Designing a minibinder for bacterial adenine phosphoribosyltransferase

Target sequence: MTLHKDAIQPGQRVLICDDLLATGGTIKATIELIEKLGGVVVGCAFLIELMDLHGRDKIKGYDIITLMEY

Starting binder sequence: SSLRDILEALAEDENAKINFSRAFRPKARRGEYFYNLRSGKFSPGSGSGSLIDFIIDLTEGFDPDDEEDRRKAEAMYELLDIIAEIAAERRAAQ

A model of the two together, with the target as the first chain:
Amino acid sequence: MTLHKDAIQPGQRVLICDDLLATGGTIKATIELIEKLGGVVVGCAFLIELMDLHGRDKIKGYDIITLMEY
Amino acid sequence: SSLRDILEALAEDENAKINFSRAFRPKARRGEYFYNLRSGKFSPGSGSGSLIDFIIDLTEGFDPDDEEDRRKAEAMYELLDIIAEIAAERRAAQ
């Protein structure tokens, strides 16, 4: 996971949009990086969620929106 | 809270951003893209001037006969419609 250090200013509110929530490992890493840079993650939106992989368990405490569930 | 509710709250914050991460991975070489609802600008820079153009560019490689590509495109357009509606409401309120 690579993120430009200048992409986030401390205190910025960020909604993360991604195409897939599977195991949750990658989204958890993305959240941690944004928060390390001082960002405030207000929620995560996904195009697709793979329900059988229980990725939501990795990111409890965040608003999670999925458009399509498998 | 719905996606619309979250986006409306973000639209009140001049510094809030939407991070388009994995949906844009095939096109992104330098990582993530951010979209600011208030300014209508991406960062880092892209070749498109609008969110609609950006989503269209990303979906051009989808195979319309592939069920999974069609579903992803439909979901991307649903997300786009909500974002575009809120951005238009923001401009009208100025």

All structures and effects on binding described here come from computational prediction, and none was measured in a laboratory.

What does A16V do in the loop leading into the binder's first strand? It is predicted to diminish binding. Alanine rests against the target's R13, whereas with valine the binder cannot be placed reliably. The larger, hydrophobic side chain may suit this spot poorly, but there are no new contacts to show why. The starting sequence remains the working design.

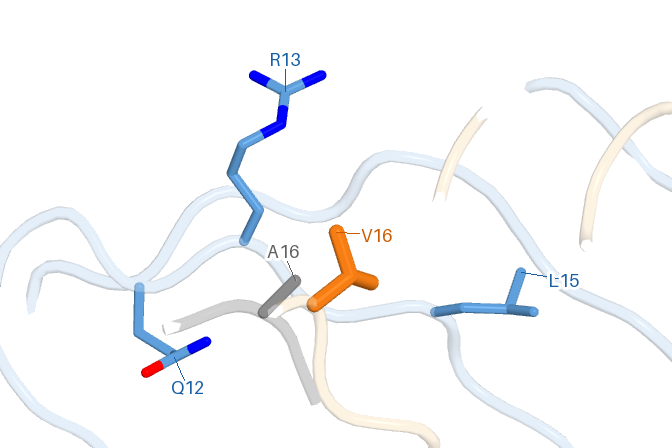
A16V is shown near the target's Q12, R13 and L15, with the old side chain in gray, the new one in orange and target residues in blue. The close-ups each come from a single predicted structure, whose polar contacts are dashed; some don't hold up in repeat predictions, and the text doesn't count them.

How does the binder fare with A16Q, F20V in the first strand and E68L in the third helix? The combination is expected to hurt and is dropped. Originally, A16 meets the target's R13, F20 lies against its C17 and E68 grazes its Y70. The variant has no dependable binding mode. Shrinking the aromatic ring to valine could leave a gap, though no mutation can be blamed individually.

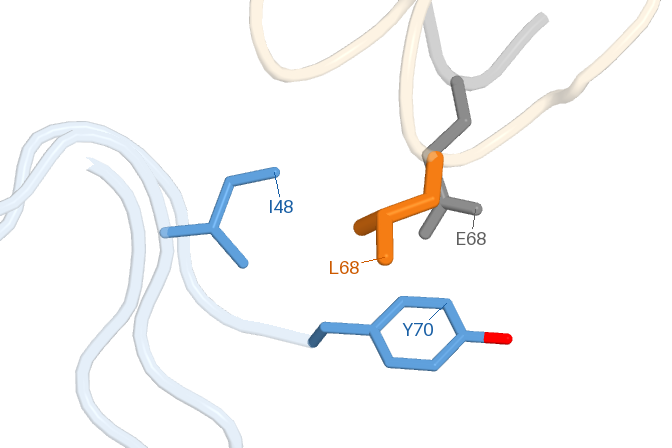
E68L is shown with the target's I48 and Y70.

What follows from S2L, at the binder's N-terminus? It is predicted to be harmless, with no clear benefit. Serine only brushes the target's I65, while leucine reaches both I65 and D63. Contact from a probably mobile chain end may be worth little, and serine stays.

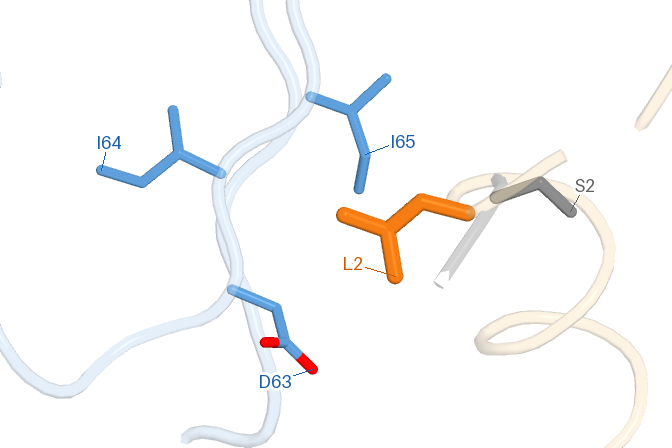
S2L appears beside the target's D63, I64 and I65.

How does L79M, in the third helix, compare with the working design? The score is essentially unchanged. Leucine lightly touches the target's C17, L47 and L67, and flexible methionine settles more fully against these and A45. The binder's K72 also presses closer to the target's D19, but its L3, L10 and R71 lose packing against the target's I65, L15 and Y70, respectively. Gains and losses may cancel, and leucine is retained.

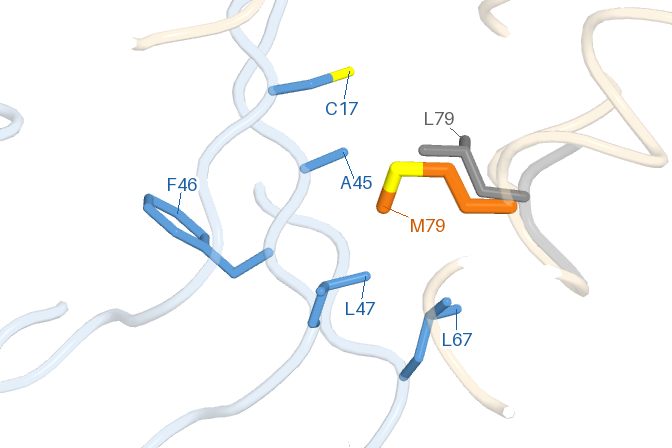
L79M is shown among the target's C17, A45, F46, L47 and L67.

What happens when L3F in the first helix joins the loop mutations A16I and E32S? This variant is inferior by the score and is set aside. In the working design, the binder's L3, A16 and E32 touch the target's I65, R13 and L3, respectively. Afterward the complex is too uncertain to interpret. Replacing A16 could contribute, given the result for valine, but its effect is not isolated.

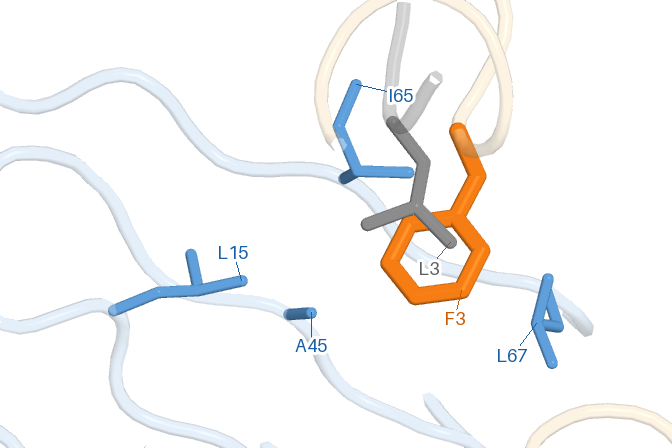
L3F is drawn with the target's L15, A45, I65 and L67.

What is the effect of L3M, I6K and L7M, all in the first helix? They are predicted to diminish binding sharply and are not kept. The original residues cover a hydrophobic patch on the target: L3 meets I65, L7 meets L15, and I6 meets both. The variant finds no convincing placement. A lysine charge on this patch is a plausible cost, although the methionines may also matter.

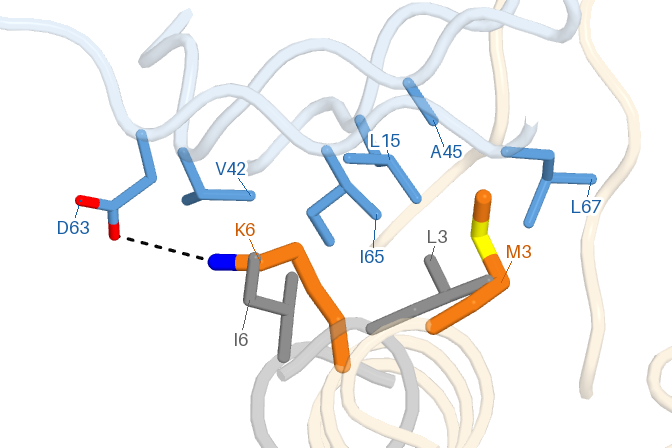
I6K and L3M are shown with the target's L15, V42, A45, D63, I65 and L67.

Where does K17V, in the first strand, leave the design? It is predicted to boost binding. Lysine hydrogen bonds to the backbone of the target's A7, while its own backbone pairs with the target's R13 and L15. Valine gives up the A7 bond, preserves the pairing and nestles against the target's Q12 and V14. Its preference for strands and its compact nonpolar surface probably outweigh both that bond and a lost contact between the binder's A75 and the target's M68. K17V enters the working design.

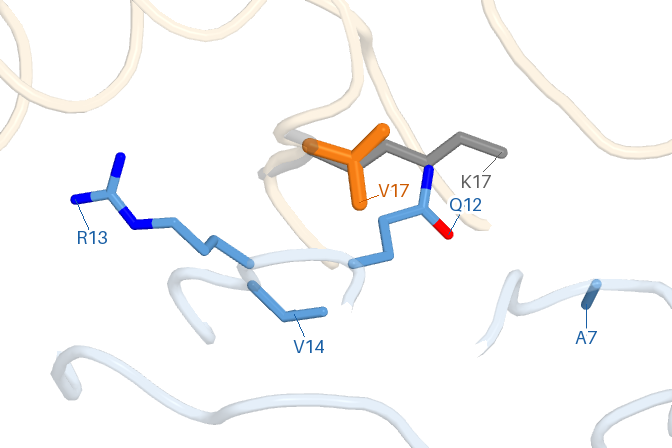
K17V is shown beside the target's A7, Q12, R13 and V14.

What about F24V, in the loop after that strand? The mutation is expected to hurt. Phenylalanine spans the target's D18, D19 and L47, but valine reaches only the aspartates. The shorter side chain apparently forfeits a useful hydrophobic partner, so F24 stays.

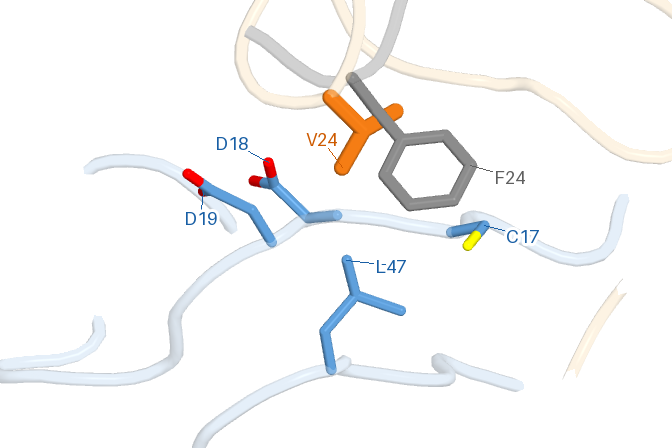
F24V appears with the target's C17, D18, D19 and L47.

How does A75L play out in the third helix? By the score, it is superior to the working design. Alanine touches the target's L47 and L67, and leucine extends to I48 and M68 as well. It likely fills spare room on this hydrophobic surface while suiting the helix. Smaller shifts accompany it: the binder's S21, A23 and E32 gain contacts, while F24 and K72 lose some. A75L is carried forward.

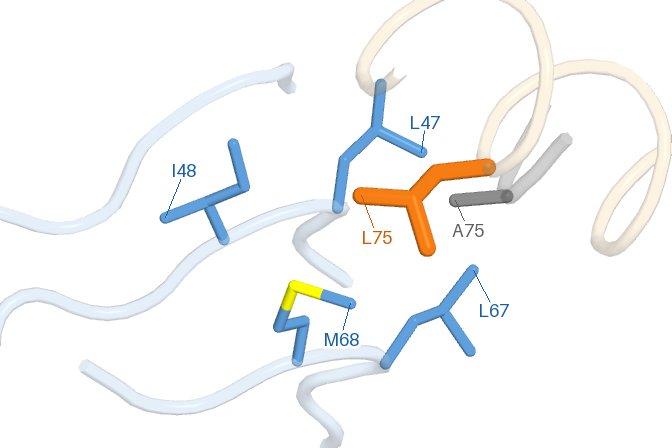
A75L is shown against the target's L47, I48, L67 and M68.

What comes of N15A, in the loop before the first strand? It is predicted to be harmful, and asparagine is kept. Both residues make the same backbone hydrogen bond to the target's Q12, so the local contact does not explain the result. Elsewhere, the binder's L7 and N19 gain packing, but L10 leaves the target's L15 and S21 loses hydrogen bonds to the target's C17 and D18. Asparagine may help shape the loop that positions the strand.

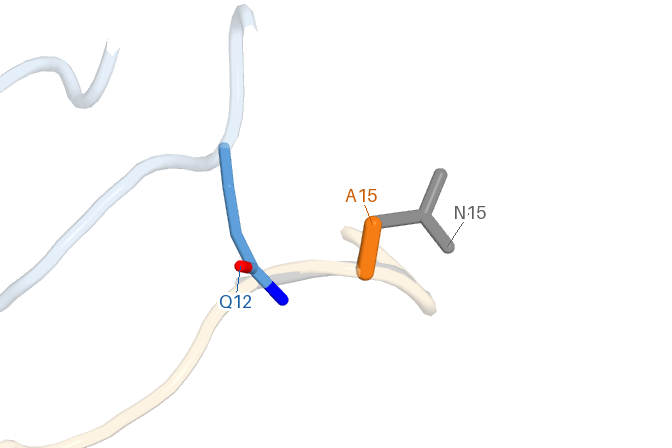
N15A is drawn beside the target's Q12.

What does L79I do in the third helix? It is expected to hurt badly. Leucine now sits against the target's C17, and with isoleucine no trustworthy complex emerges. Since methionine was tolerated, shape probably matters: isoleucine branches next to the backbone, which can crowd a helix and shorten its reach. L79 remains.

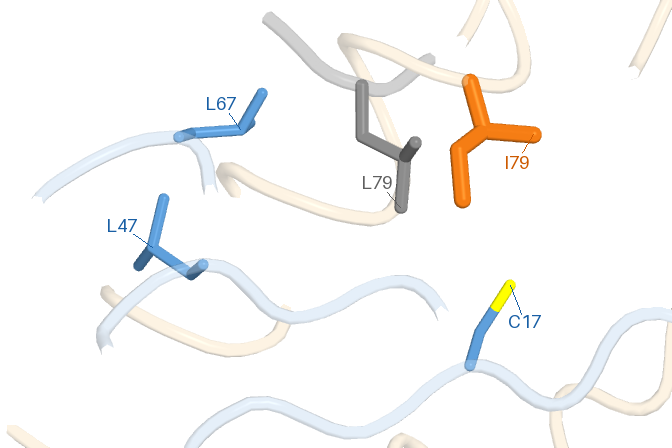
L79I is shown with the target's C17, L47 and L67.

How do L3M, V17I and M76G fare together? The variant is far inferior by the score and is discarded. Beforehand, L3 contacts the target's I65, V17 lies along its Q12–L15 stretch and M76 covers its L47. Afterward the binder's position is unresolved. Glycine removes a hydrophobic side chain and could loosen the third helix, but the three effects cannot be separated.

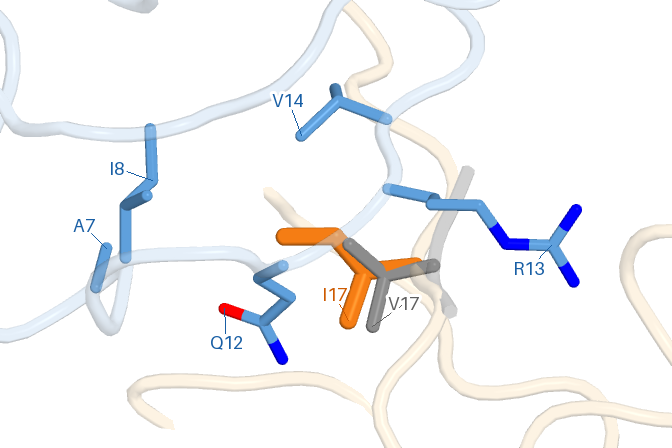
V17I appears among the target's A7, I8, Q12, R13 and V14.

What results from A16T and F24L, combined with F34H in the second strand? A large drop in binding is predicted, so none is adopted. Threonine keeps alanine's contact with the target's R13, showing that a larger residue can be accommodated there. Leucine retains F24's contacts with the target's C17, D18 and L47 and adds D19. Histidine keeps only A7 of the target's L3, A7 and I8 that F34 covered. The binder's I6 also loses the target's L15, while L10 gains the target's V42. The smaller, more polar ring at 34 is one possible cause, untested alone.

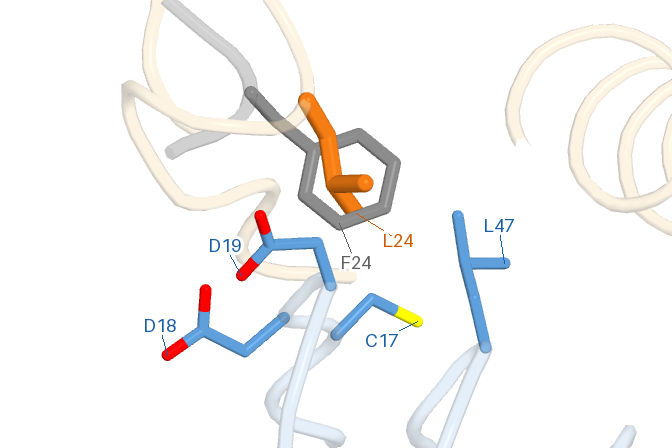
F24L is shown with the target's C17, D18, D19 and L47.

What happens with N19H in the first strand, S50T in a loop and R71K in the third helix? Together they are predicted to be helpful, and all three join the working design. Histidine preserves asparagine's backbone pairing with the target's L15 and C17, neither residue at 50 touches the target consistently, and lysine leans on the target's M68 as arginine did. These unchanged contacts do not explain the gain, and no single mutation can be credited.

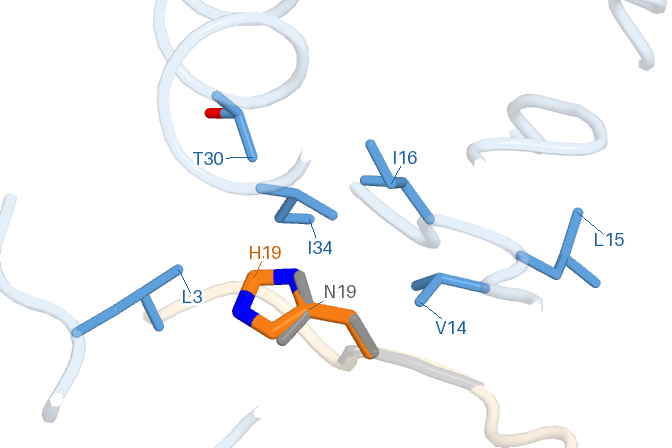
N19H is drawn with the target's L3, V14, L15, I16, T30 and I34.

How does the third helix respond to L79A? This mutation is predicted to diminish binding severely. Leucine now contacts the target's C17 and L47, whereas the alanine variant cannot be positioned with confidence. Alanine suits helices, so lost hydrophobic bulk is the likelier cause. Leucine is kept.

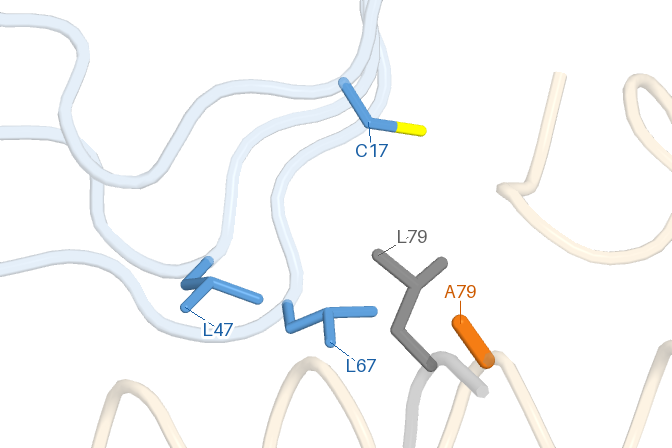
L79A is laid onto the earlier design's pose, beside the target's C17, L47 and L67.

What is the joint effect of I6F, F24I and K72L? They are expected to hurt considerably and are not retained. Phenylalanine at 6 adds the target's V42 and D63 to the existing L15 and I65 contacts. Isoleucine at 24 trades the target's C17 and L47 for D19, keeping D18. Leucine at 72 touches the target's I48 but gives up lysine's salt bridge to D19. The losses at 24 and 72 plausibly outweigh the added packing, though their shares are unknown.

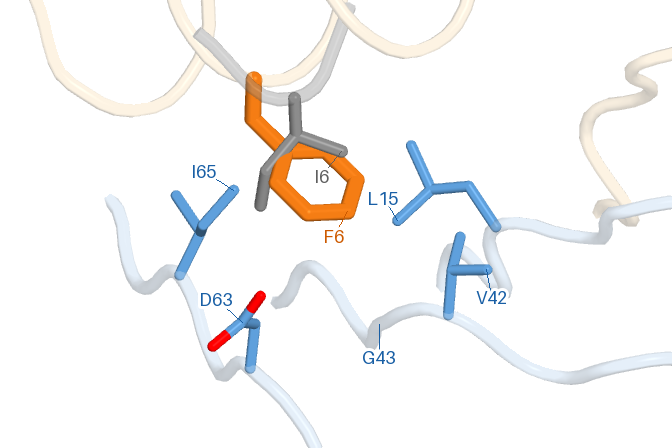
I6F is shown with the target's L15, V42, G43, D63 and I65.

What does S21I do, just beyond the first strand? It proves inferior by the score, and serine stays. Both residues pair with the backbone of the target's C17 and touch its D18. Isoleucine also reaches the target's I16 and T30, but cannot form serine's hydrogen bond to D18, and the binder's L79 loses contact with C17. A small polar group seems to suit the neighboring aspartate better than hydrophobic bulk.

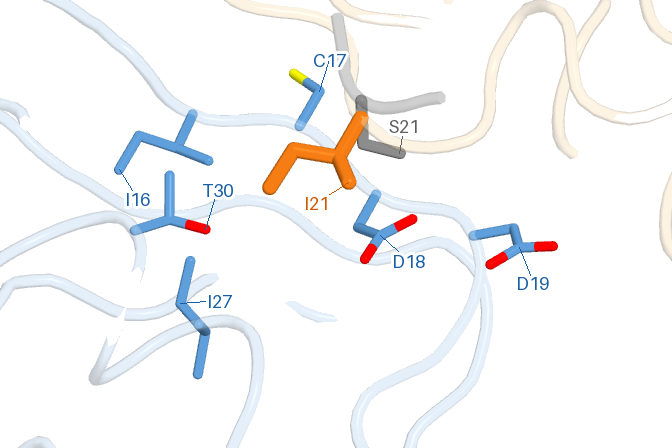
S21I appears among the target's I16, C17, D18, D19, I27 and T30.

The best design overall carries K17V, N19H, S50T, R71K and A75L. It is far superior to the start by the score, and its interface is predicted with confidence.

Final binder sequence: SSLRDILEALAEDENAVIHFSRAFRPKARRGEYFYNLRSGKFSPGSGSGTLIDFIIDLTEGFDPDDEEDRKKAELMYELLDIIAEIAAERRAAQ

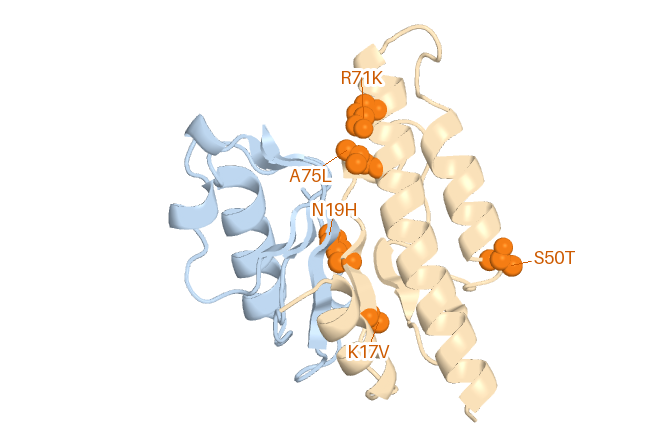
The final complex shows the target in pale blue, the binder in pale orange and side chains that differ from the start as orange spheres.

The predictions favor a binder that pairs its backbone with the target's R13–C17 strand through positions 17, 19 and 21, with valine preferred to lysine at 17. Hydrophobic side chains flank this pairing. The binder's L3, I6 and L10 cover the target's L15 and I65, while F34 meets its A7 and I8. The binder's F24, L75, M76 and L79 gather around the target's L47. Position 24 appears to need a long reach, 75 favors leucine over alanine, and 79 accepts leucine or methionine.

Polar partners also feature: the binder's D13 forms a salt bridge with the target's R13, K72 forms one with the target's D19, and S21 hydrogen bonds to the target's D18. The predictions favor keeping N15 and A16 in the loop, and avoiding isoleucine at 21, valine at 24 and alanine or isoleucine at 79. Combined mutations suggest, less firmly, avoiding charge on the first helix's hydrophobic face, glycine at 76, histidine at 34 and loss of the lysine at 72.